Client: My target is the flagellar protein FliL from Pseudomonadota: MLCTSCDTGQDTHTMTTLRHPLSRLLLLLCCLLALPQAWSAEEEKPAAPQAFYVEFDDPLVVNFGKPGPHLKYIKATISFRVSSDQGAFLVKYHAAQIRNDLVLLFSRQTDEDMKTVEGREKLRQEALKTAQDVLNNEEGEAYITNLLMPSFIVQD

The starting design is a 64-residue minibinder: MFYIYIIKRNGYYYIYLYDEDKKEGYYAGFQYEDYEEILADVKYLVKYEKRYYKKVKVIEIIED

Predicted complex (target, then binder):
């Protein structure tokens, strides 16, 4: 079986062949370039921003109320929700100052406020602002988005 | 048993923590507007409280 019939078409087909192969190569190259660029915005970022939480290792145990022979105390565990890993580091870096300011805040609480749901929630909101203010003053940004008290005990 | 309540009230969300053994409760989160934000804090609190309680239960209450 001898198939050598391509001789006459090669000169004319050369221009046609160049046109078709070049077009196919260009299309393939565009696809390859488009695919890498489409994913290059991927995906170095995690799927979603994560909430970060920082815990004080020790509870705050703070006396409050009027001076007198009967001591009353608040015992609270403190956790911070922060906006980033940088925020988590900065809370830990400033932890002693934040803790000291929270101790002062808790020590100023009144017996009446600590007996009410509203007074306890007001304390939590003031604690959040107190911690945010430390980071604002020291770092120029609050980083802390919430303060949680997973355990909160008022003893009188 | 430790309970974590998600309460929806008048378009806001609240987290109320209740220790059944001590019969003590308090709010851990107040007036959230964004349900995803409260879910993040609730998920954290479940993980936290499971360190200390064998059973932690999340209950959703709609008061609207």
């Amino acid at each position: 079986m001898l198939c050598t019939s391509c001789d006459t078409g090669q000169d004319t087909h050369t221009m046609t062949t160049l046109r078709h192969p070049l077009s196919r190569l260009l299309l393939l190259l565009c696809c390859l370039l488009a695919l890498p660029q489409a994913w290059s915005a991927e995906e170095e970022k995690p799927a979603a921003p994560q909430a970060f939480y920082v815990e004080f290792d020790d509870p705050l145990v703070v006396n409050f109320g009027k001076p007198g022979p009967h001591l009353k105390y608040i015992k609270a565990t403190i956790s911070f929700r922060v906006s980033s890993d940088q925020g988590a580091f900065l809370v830990k870096y400033h932890a002693a100052q934040i803790r000291n300011d929270l101790v002062l805040l808790f020590s100023r609480q009144t017996d009446e406020d600590m007996k009410t749901v509203e007074g306890r929630e007001k304390l939590r909101q003031e604690a959040l602002k107190t911690a945010q203010d430390v980071l604002n003053n020291e770092e120029g940004e609050a980083y802390i988005t919430n303060l949680l008290m997973p355990s909160f005990i008022v003893q009188d | 048993m430790f309970y974590i309540y998600i309460i929806k009230r008048n378009g806001y969300y609240y987290i109320y923590l209740y220790d059944e053994d001590k019969k003590e409760g308090y709010y851990a989160g107040f007036q959230y507007e964004d349900y995803e934000e409260i879910l993040a804090d609730v998920k954290y609190l479940v993980k936290y409280e499971k360190r200390y309680y064998k059973k932690v239960k999340v209950i959703e209450i709609i008061e609207d």

Where does it sit?

Consultant: The binder's helix lies against target strand residues Y53, E55, S79, R81, N146 and L148, and beside P150 in a loop. Its third strand and the following loop reach target M149 through F152 and the helical residues V117 and E121. The structures and binding effects we discuss are plausible, but all are computed, not measured.

Client: The first variant changes the binder's K to E at position 22, L to A at 45 and R to K at 51. Loop residue K22 grazes target I153; on the helix, L45 packs against target L148 and P150, and R51 forms a salt bridge with target E55.

Consultant: Predicted binding is reduced. E22 and A45 make no lasting contact, and K51 hardly reaches target E55. Losing both hydrophobic packing and a charge pair probably explains it.

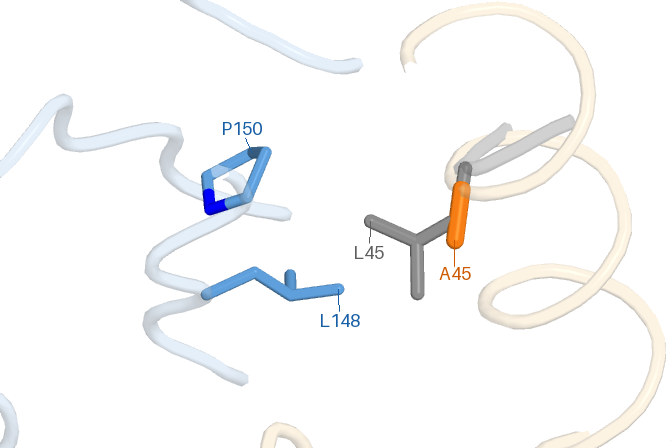
L to A at position 45 beside target L148 and P150, with the old side chain gray, the new one orange and target residues blue. Here and below, any dashes link polar atoms that lie close in one sampled model; the text goes by what most predictions agree on, which may be fewer bonds.

Client: What about L to V at position 17 and D to T at 41? L17, in the second strand, rests on target P150. Helix residue D41 hydrogen-bonds to target Y53 and N146, packs against R81 and L148, and pairs with R81's charge.

Consultant: This is predicted to impair binding severely, and no reliable bound arrangement emerges. Neutral threonine cannot form that salt bridge, a likely cause, though valine may contribute.

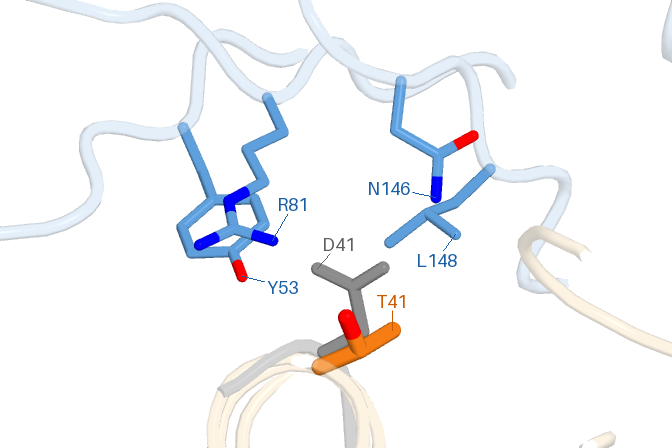
D to T at position 41, overlaid on the parent's pose, with target Y53, R81, N146 and L148.

Client: Next are A to N at position 28 and Y to L at 44. A28, in the third strand, brushes target R124 and L148. Y44, on the helix, contacts target Y53, E55, S79 and L148, hydrogen-bonding to E55 and S79.

Consultant: Predicted binding is greatly reduced, and the binder's placement becomes uncertain. Leucine has neither ring nor hydroxyl, so it presumably cannot serve this partly polar patch.

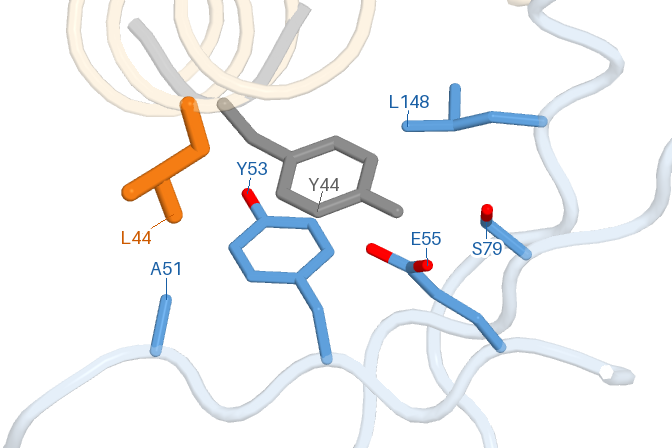
Y to L at position 44, overlaid on the parent's pose, with target A51, Y53, E55, S79 and L148.

Client: Suppose we take Y to F at position 44, with F to W at 2 and R to H at 51. F2, in the first strand, only skims target P150.

Consultant: Again, predicted binding is sharply reduced. F44 still packs against target Y53, S79 and L148 but loses both hydrogen bonds, while W2 and H51 hold no steady contact. Two links to target E55 vanish together, which may be the main cost.

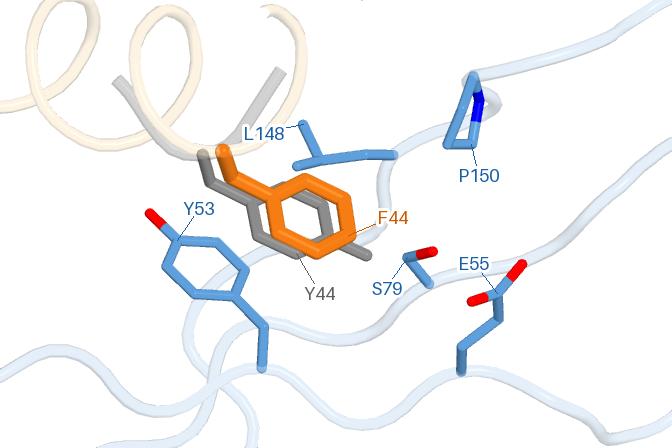
Y to F at position 44, with target Y53, E55, S79, L148 and P150.

Client: And Y to F at position 44 with D to R at 41, the aspartate paired with target R81?

Consultant: The pair is predicted to impair binding heavily, leaving no dependable pose. Arginine would put positive charge beside target R81, probably compounding the missing hydroxyl.

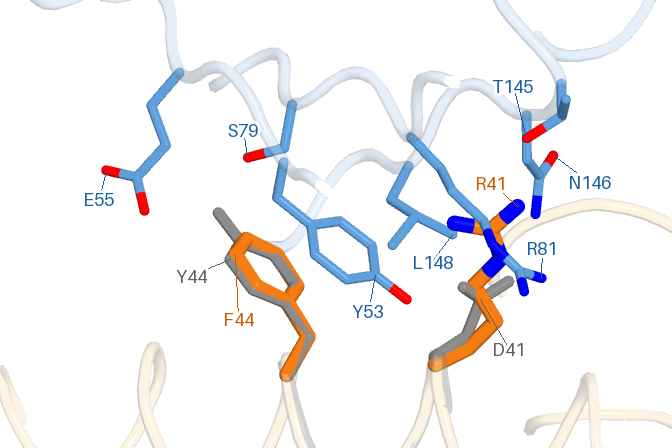
D to R at position 41 and Y to F at 44, overlaid on the parent's pose, with target Y53, E55, S79, R81, T145, N146 and L148.

Client: Consider Y to F at position 26, F to L at 30 and D to L at 41. Y26, in the third strand, hydrogen-bonds to the target backbone from M149 to F152 and packs against S151 and F152. Loop residue F30 leans on target E121.

Consultant: Predicted binding is much reduced, with no convincing complex. Stripping polar groups from both 26 and 41 plausibly removes two anchors, though their effects cannot be separated.

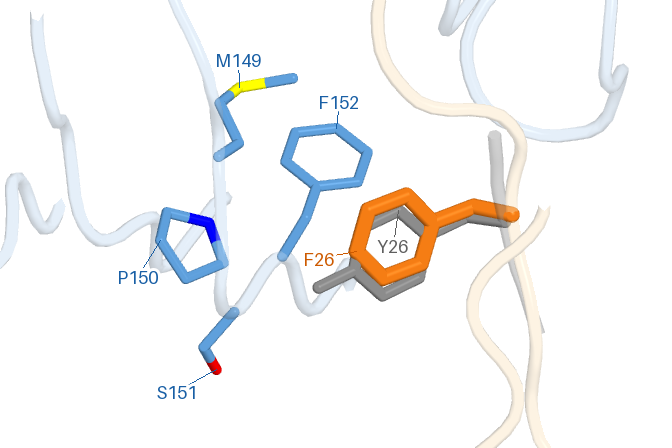
Y to F at position 26, overlaid on the parent's pose, with target M149, P150, S151 and F152.

Client: How about F to Y at position 30, against target E121, and Q to E at 31, a loop position without a steady partner?

Consultant: Predicted binding is improved, and this becomes the parent sequence. Y30 still packs against target E121, and E31 remains free. Tyrosine may suit the polar surroundings, but the contacts do not explain the gain.

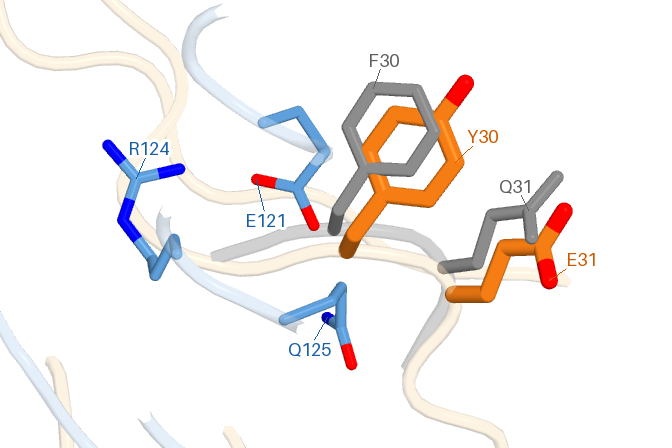
F to Y at position 30 and Q to E at 31, with target E121, R124 and Q125.

Client: Now R to E at position 9 and G to D at 29. Neither strand residue has a persistent target contact.

Consultant: These substitutions are predicted to impair binding strongly. The binder shifts, with D29 grazing target E121 and R124 and E9 still unengaged. Perhaps position 29 has little room for a side chain, especially an acid near target E121.

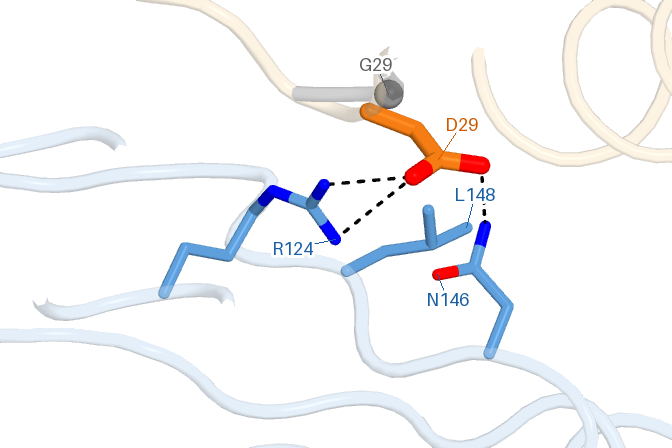
G to D at position 29, with the old binder overlaid on the new pose, near target R124, N146 and L148.

Client: What of Y to F at position 5, A to I at 28 and L to F at 45? Y5, in the first strand, has no stable contact; A28 skims target R124, L147 and L148; L45 packs against target L148 and P150.

Consultant: Predicted binding is reduced, so the parent sequence stays. F5 remains unengaged, I28 packs against target R124, and F45 keeps both partners. The extra bulk may fit poorly, but the contacts offer no clear cause.

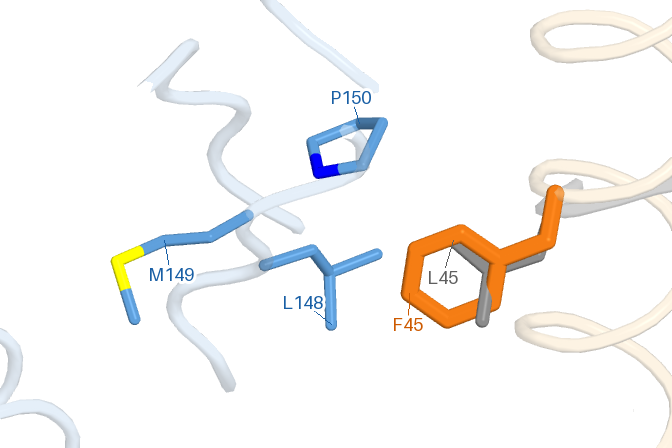
L to F at position 45, with target L148, M149 and P150.

Client: Take Y to L at position 27, Y to N at 32 and Y to F at 48. Strand residue Y27 touches target V117, and loop residue Y32 hydrogen-bonds to target N146. On the helix, Y48 packs against target E55 and P150 and hydrogen-bonds to T77.

Consultant: The combination is predicted to impair binding. L27 and F48 keep their packing, but the hydrogen bonds from 32 and 48 disappear, and Y30 leaves target E121. Those losses seem to outweigh a new backbone hydrogen bond between binder E37 and target R81.

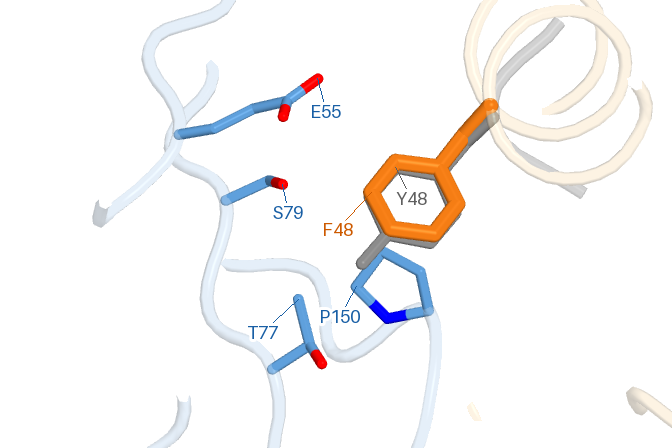
Y to F at position 48, with target E55, T77, S79 and P150.

Client: Then L to I at position 17, L to V at 45 and E to M at 49? L17 now just brushes target M149 and P150, while helix residues L45 and E49 both pack against P150.

Consultant: Predicted binding is substantially reduced. I17 and M49 pack against target P150, but V45 merely grazes L148. Despite new contacts with target V117 and R120, binder Y26 loses its bond to target M149 and binder E37 its packing on target R81. Valine may leave a gap at 45.

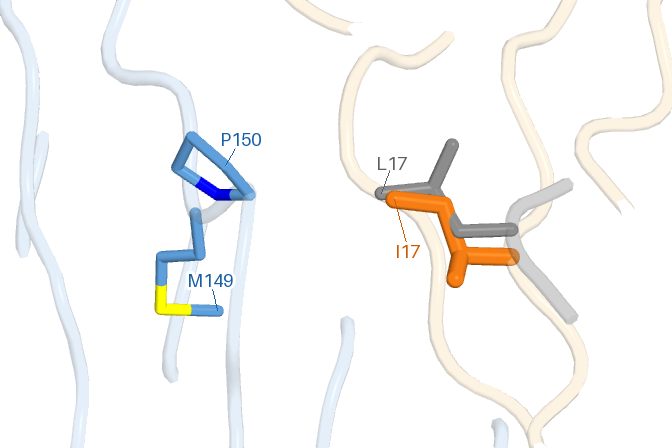
L to I at position 17, with target M149 and P150.

Client: Another variant has L to M at position 17, near target P150; K to E at 22, near target I153; and Y to W at 30, on target E121.

Consultant: This is predicted to improve binding, and all three carry forward. M17 packs against target P150, and W30 spans V117 and E121. E22 has no steady partner, and Y48 loses its bond to target T77. Flexible methionine and the broader ring probably add useful packing.

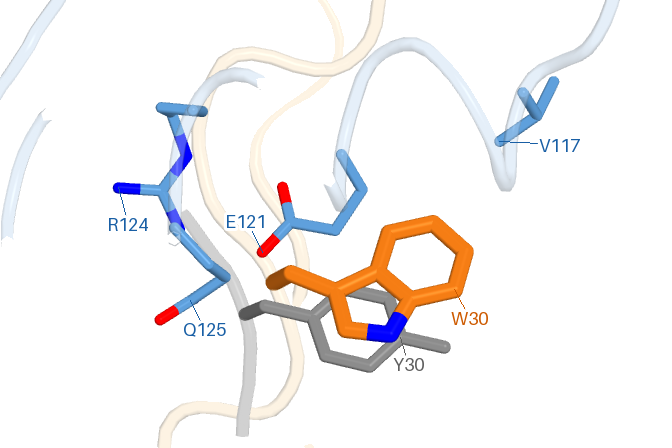
Y to W at position 30, with target V117, E121, R124 and Q125.

Client: What happens with Y to L at position 48 and R to A at 51? Both old residues meet target E55, and Y48 also covers P150.

Consultant: Predicted binding is markedly reduced. L48 keeps both partners, but A51 offers no salt bridge, and binder Y44 stops packing against target E55. That fits with the target glutamate needing a positive partner.

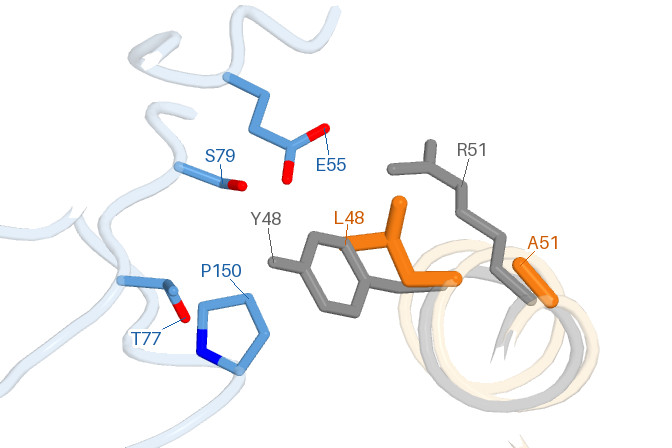
Y to L at position 48 and R to A at 51, with target E55, T77, S79 and P150.

Client: And Y to N at position 26 with W to Y at 30? Y26 bonds to the target backbone at M149, P150 and S151; W30 covers target V117 and E121.

Consultant: Here predicted binding is reduced. N26 only packs against target F152, and Y30 keeps E121 but not V117. Asparagine is polar, yet apparently too short to make tyrosine's bonds.

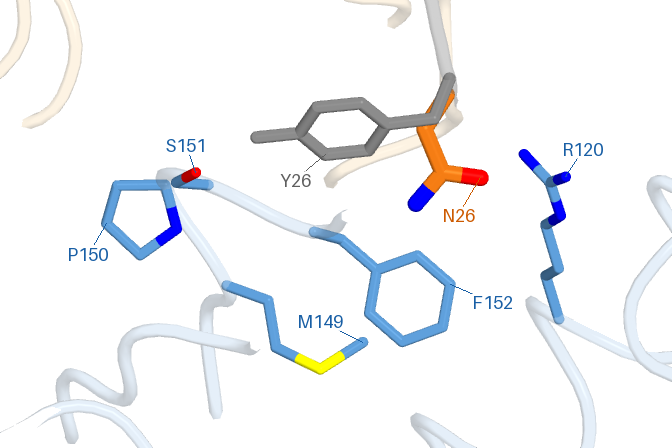
Y to N at position 26, with target R120, M149, P150, S151 and F152.

Client: Next, Y to E at position 27, Y to F at 32 and E to A at 37. The tyrosines meet target V117 and N146, respectively, and helix residue E37 forms a salt bridge with target R81.

Consultant: Predicted binding is reduced by a wide margin. E27 sits near target E121, F32 loses its hydrogen bond, and A37 scarcely reaches target R81. The binder shifts: E31 pairs with target R81, and W30 trades target V117 for Q125. Repulsion and lost polar contacts probably both matter.

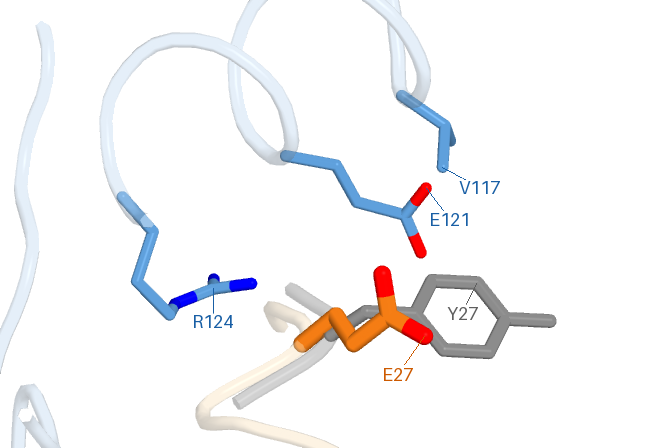
Y to E at position 27, with target V117, E121 and R124.

Client: What if Y to N at position 32 accompanies D to T at 41? Both old residues hydrogen-bond to target N146.

Consultant: That is predicted to impair binding drastically, with no trustworthy pose. Both replacements can hydrogen-bond, but they likely lack the necessary reach or charge.

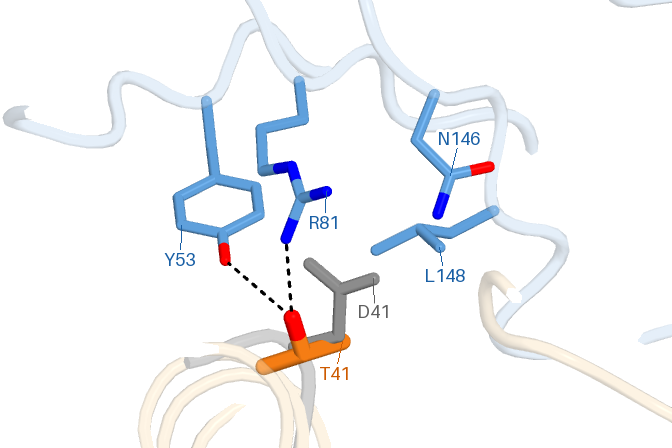
D to T at position 41, with target Y53, R81, N146 and L148.

Client: And D to T at position 41 with Y to H at 44, which share target Y53 and L148?

Consultant: Predicted binding is far lower, and the placement is again unresolved. Histidine probably cannot reach as far as tyrosine's hydroxyl, though threonine could account for the loss.

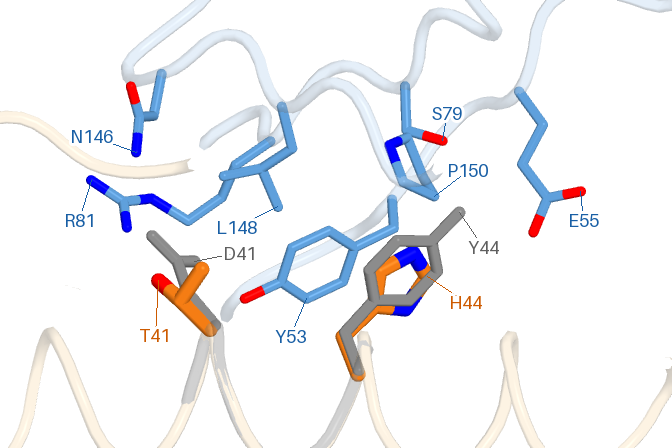
Y to H at position 44 and D to T at 41, overlaid on the parent's pose, with target Y53, E55, S79, R81, N146, L148 and P150.

Client: Consider Y to F at position 5 and E to F at 49. Y5 has no regular partner, and E49 now only grazes target P150.

Consultant: Predicted binding is improved, giving a new parent sequence. F5 stays unengaged, while F49 packs against target P150. Aromatic rings sit well on proline, making F49 the likelier contributor, although it is not isolated.

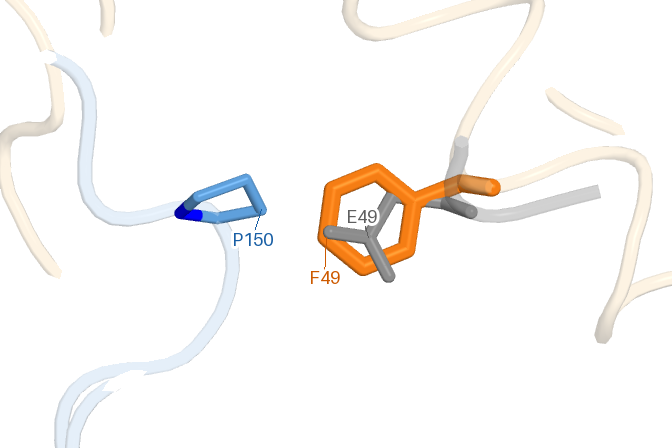
E to F at position 49, with target P150.

Client: How about Y to V at position 26 and Y to L at 48? Y26 holds the target backbone and F152, while Y48 lies against target E55 and P150.

Consultant: The two are predicted to impair binding greatly. The pose moves, V26 has no lasting contact, and L48 retains only target P150. Losing the backbone bonds plausibly lets the binder slip.

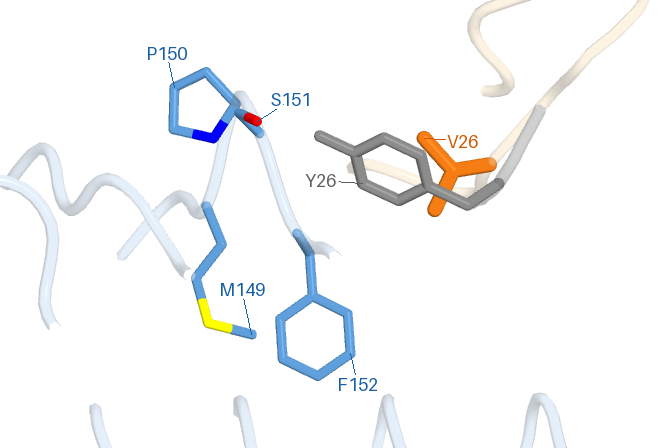
Y to V at position 26, with target M149, P150, S151 and F152.

Client: Which design comes out best overall?

Consultant: The current parent sequence, with F5, M17, E22, W30, E31 and F49. Its modelled interface is confident, and predicted binding is greatly improved over the start: MFYIFIIKRNGYYYIYMYDEDEKEGYYAGWEYEDYEEILADVKYLVKYFKRYYKKVKVIEIIED

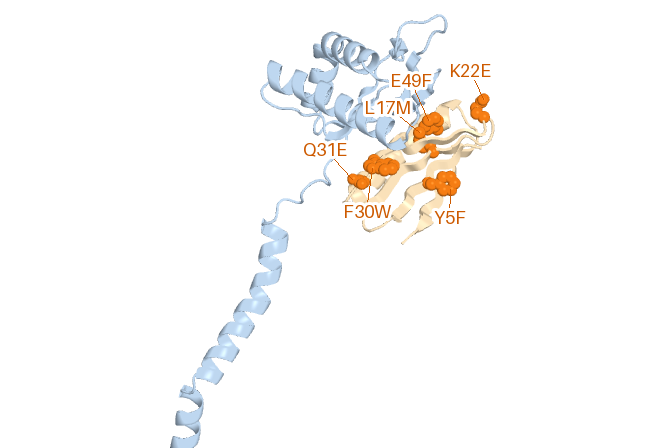
The whole final complex, with the target pale blue, the binder pale orange and side chains that differ from the start as orange spheres.

Client: So what does this target want from a binder?

Consultant: The predictions favor keeping the polar anchors: aspartate at binder position 41 and glutamate at 37 facing target R81, tyrosine at 44 bonding to target E55 and S79, and arginine at 51 pairing with E55. They also favor tyrosine at 26 for the target backbone around P150, and at 32 for target N146.

Around those, they favor well-fitted packing: binder M17, L45, Y48 and F49 against target P150, and binder Y27 and W30 against target V117. They disfavor replacing D41, removing the anchoring hydroxyls, shortening L45 or placing acids at 27 or 29 near target E121. Since every variant combines substitutions, each single-position preference remains an inference.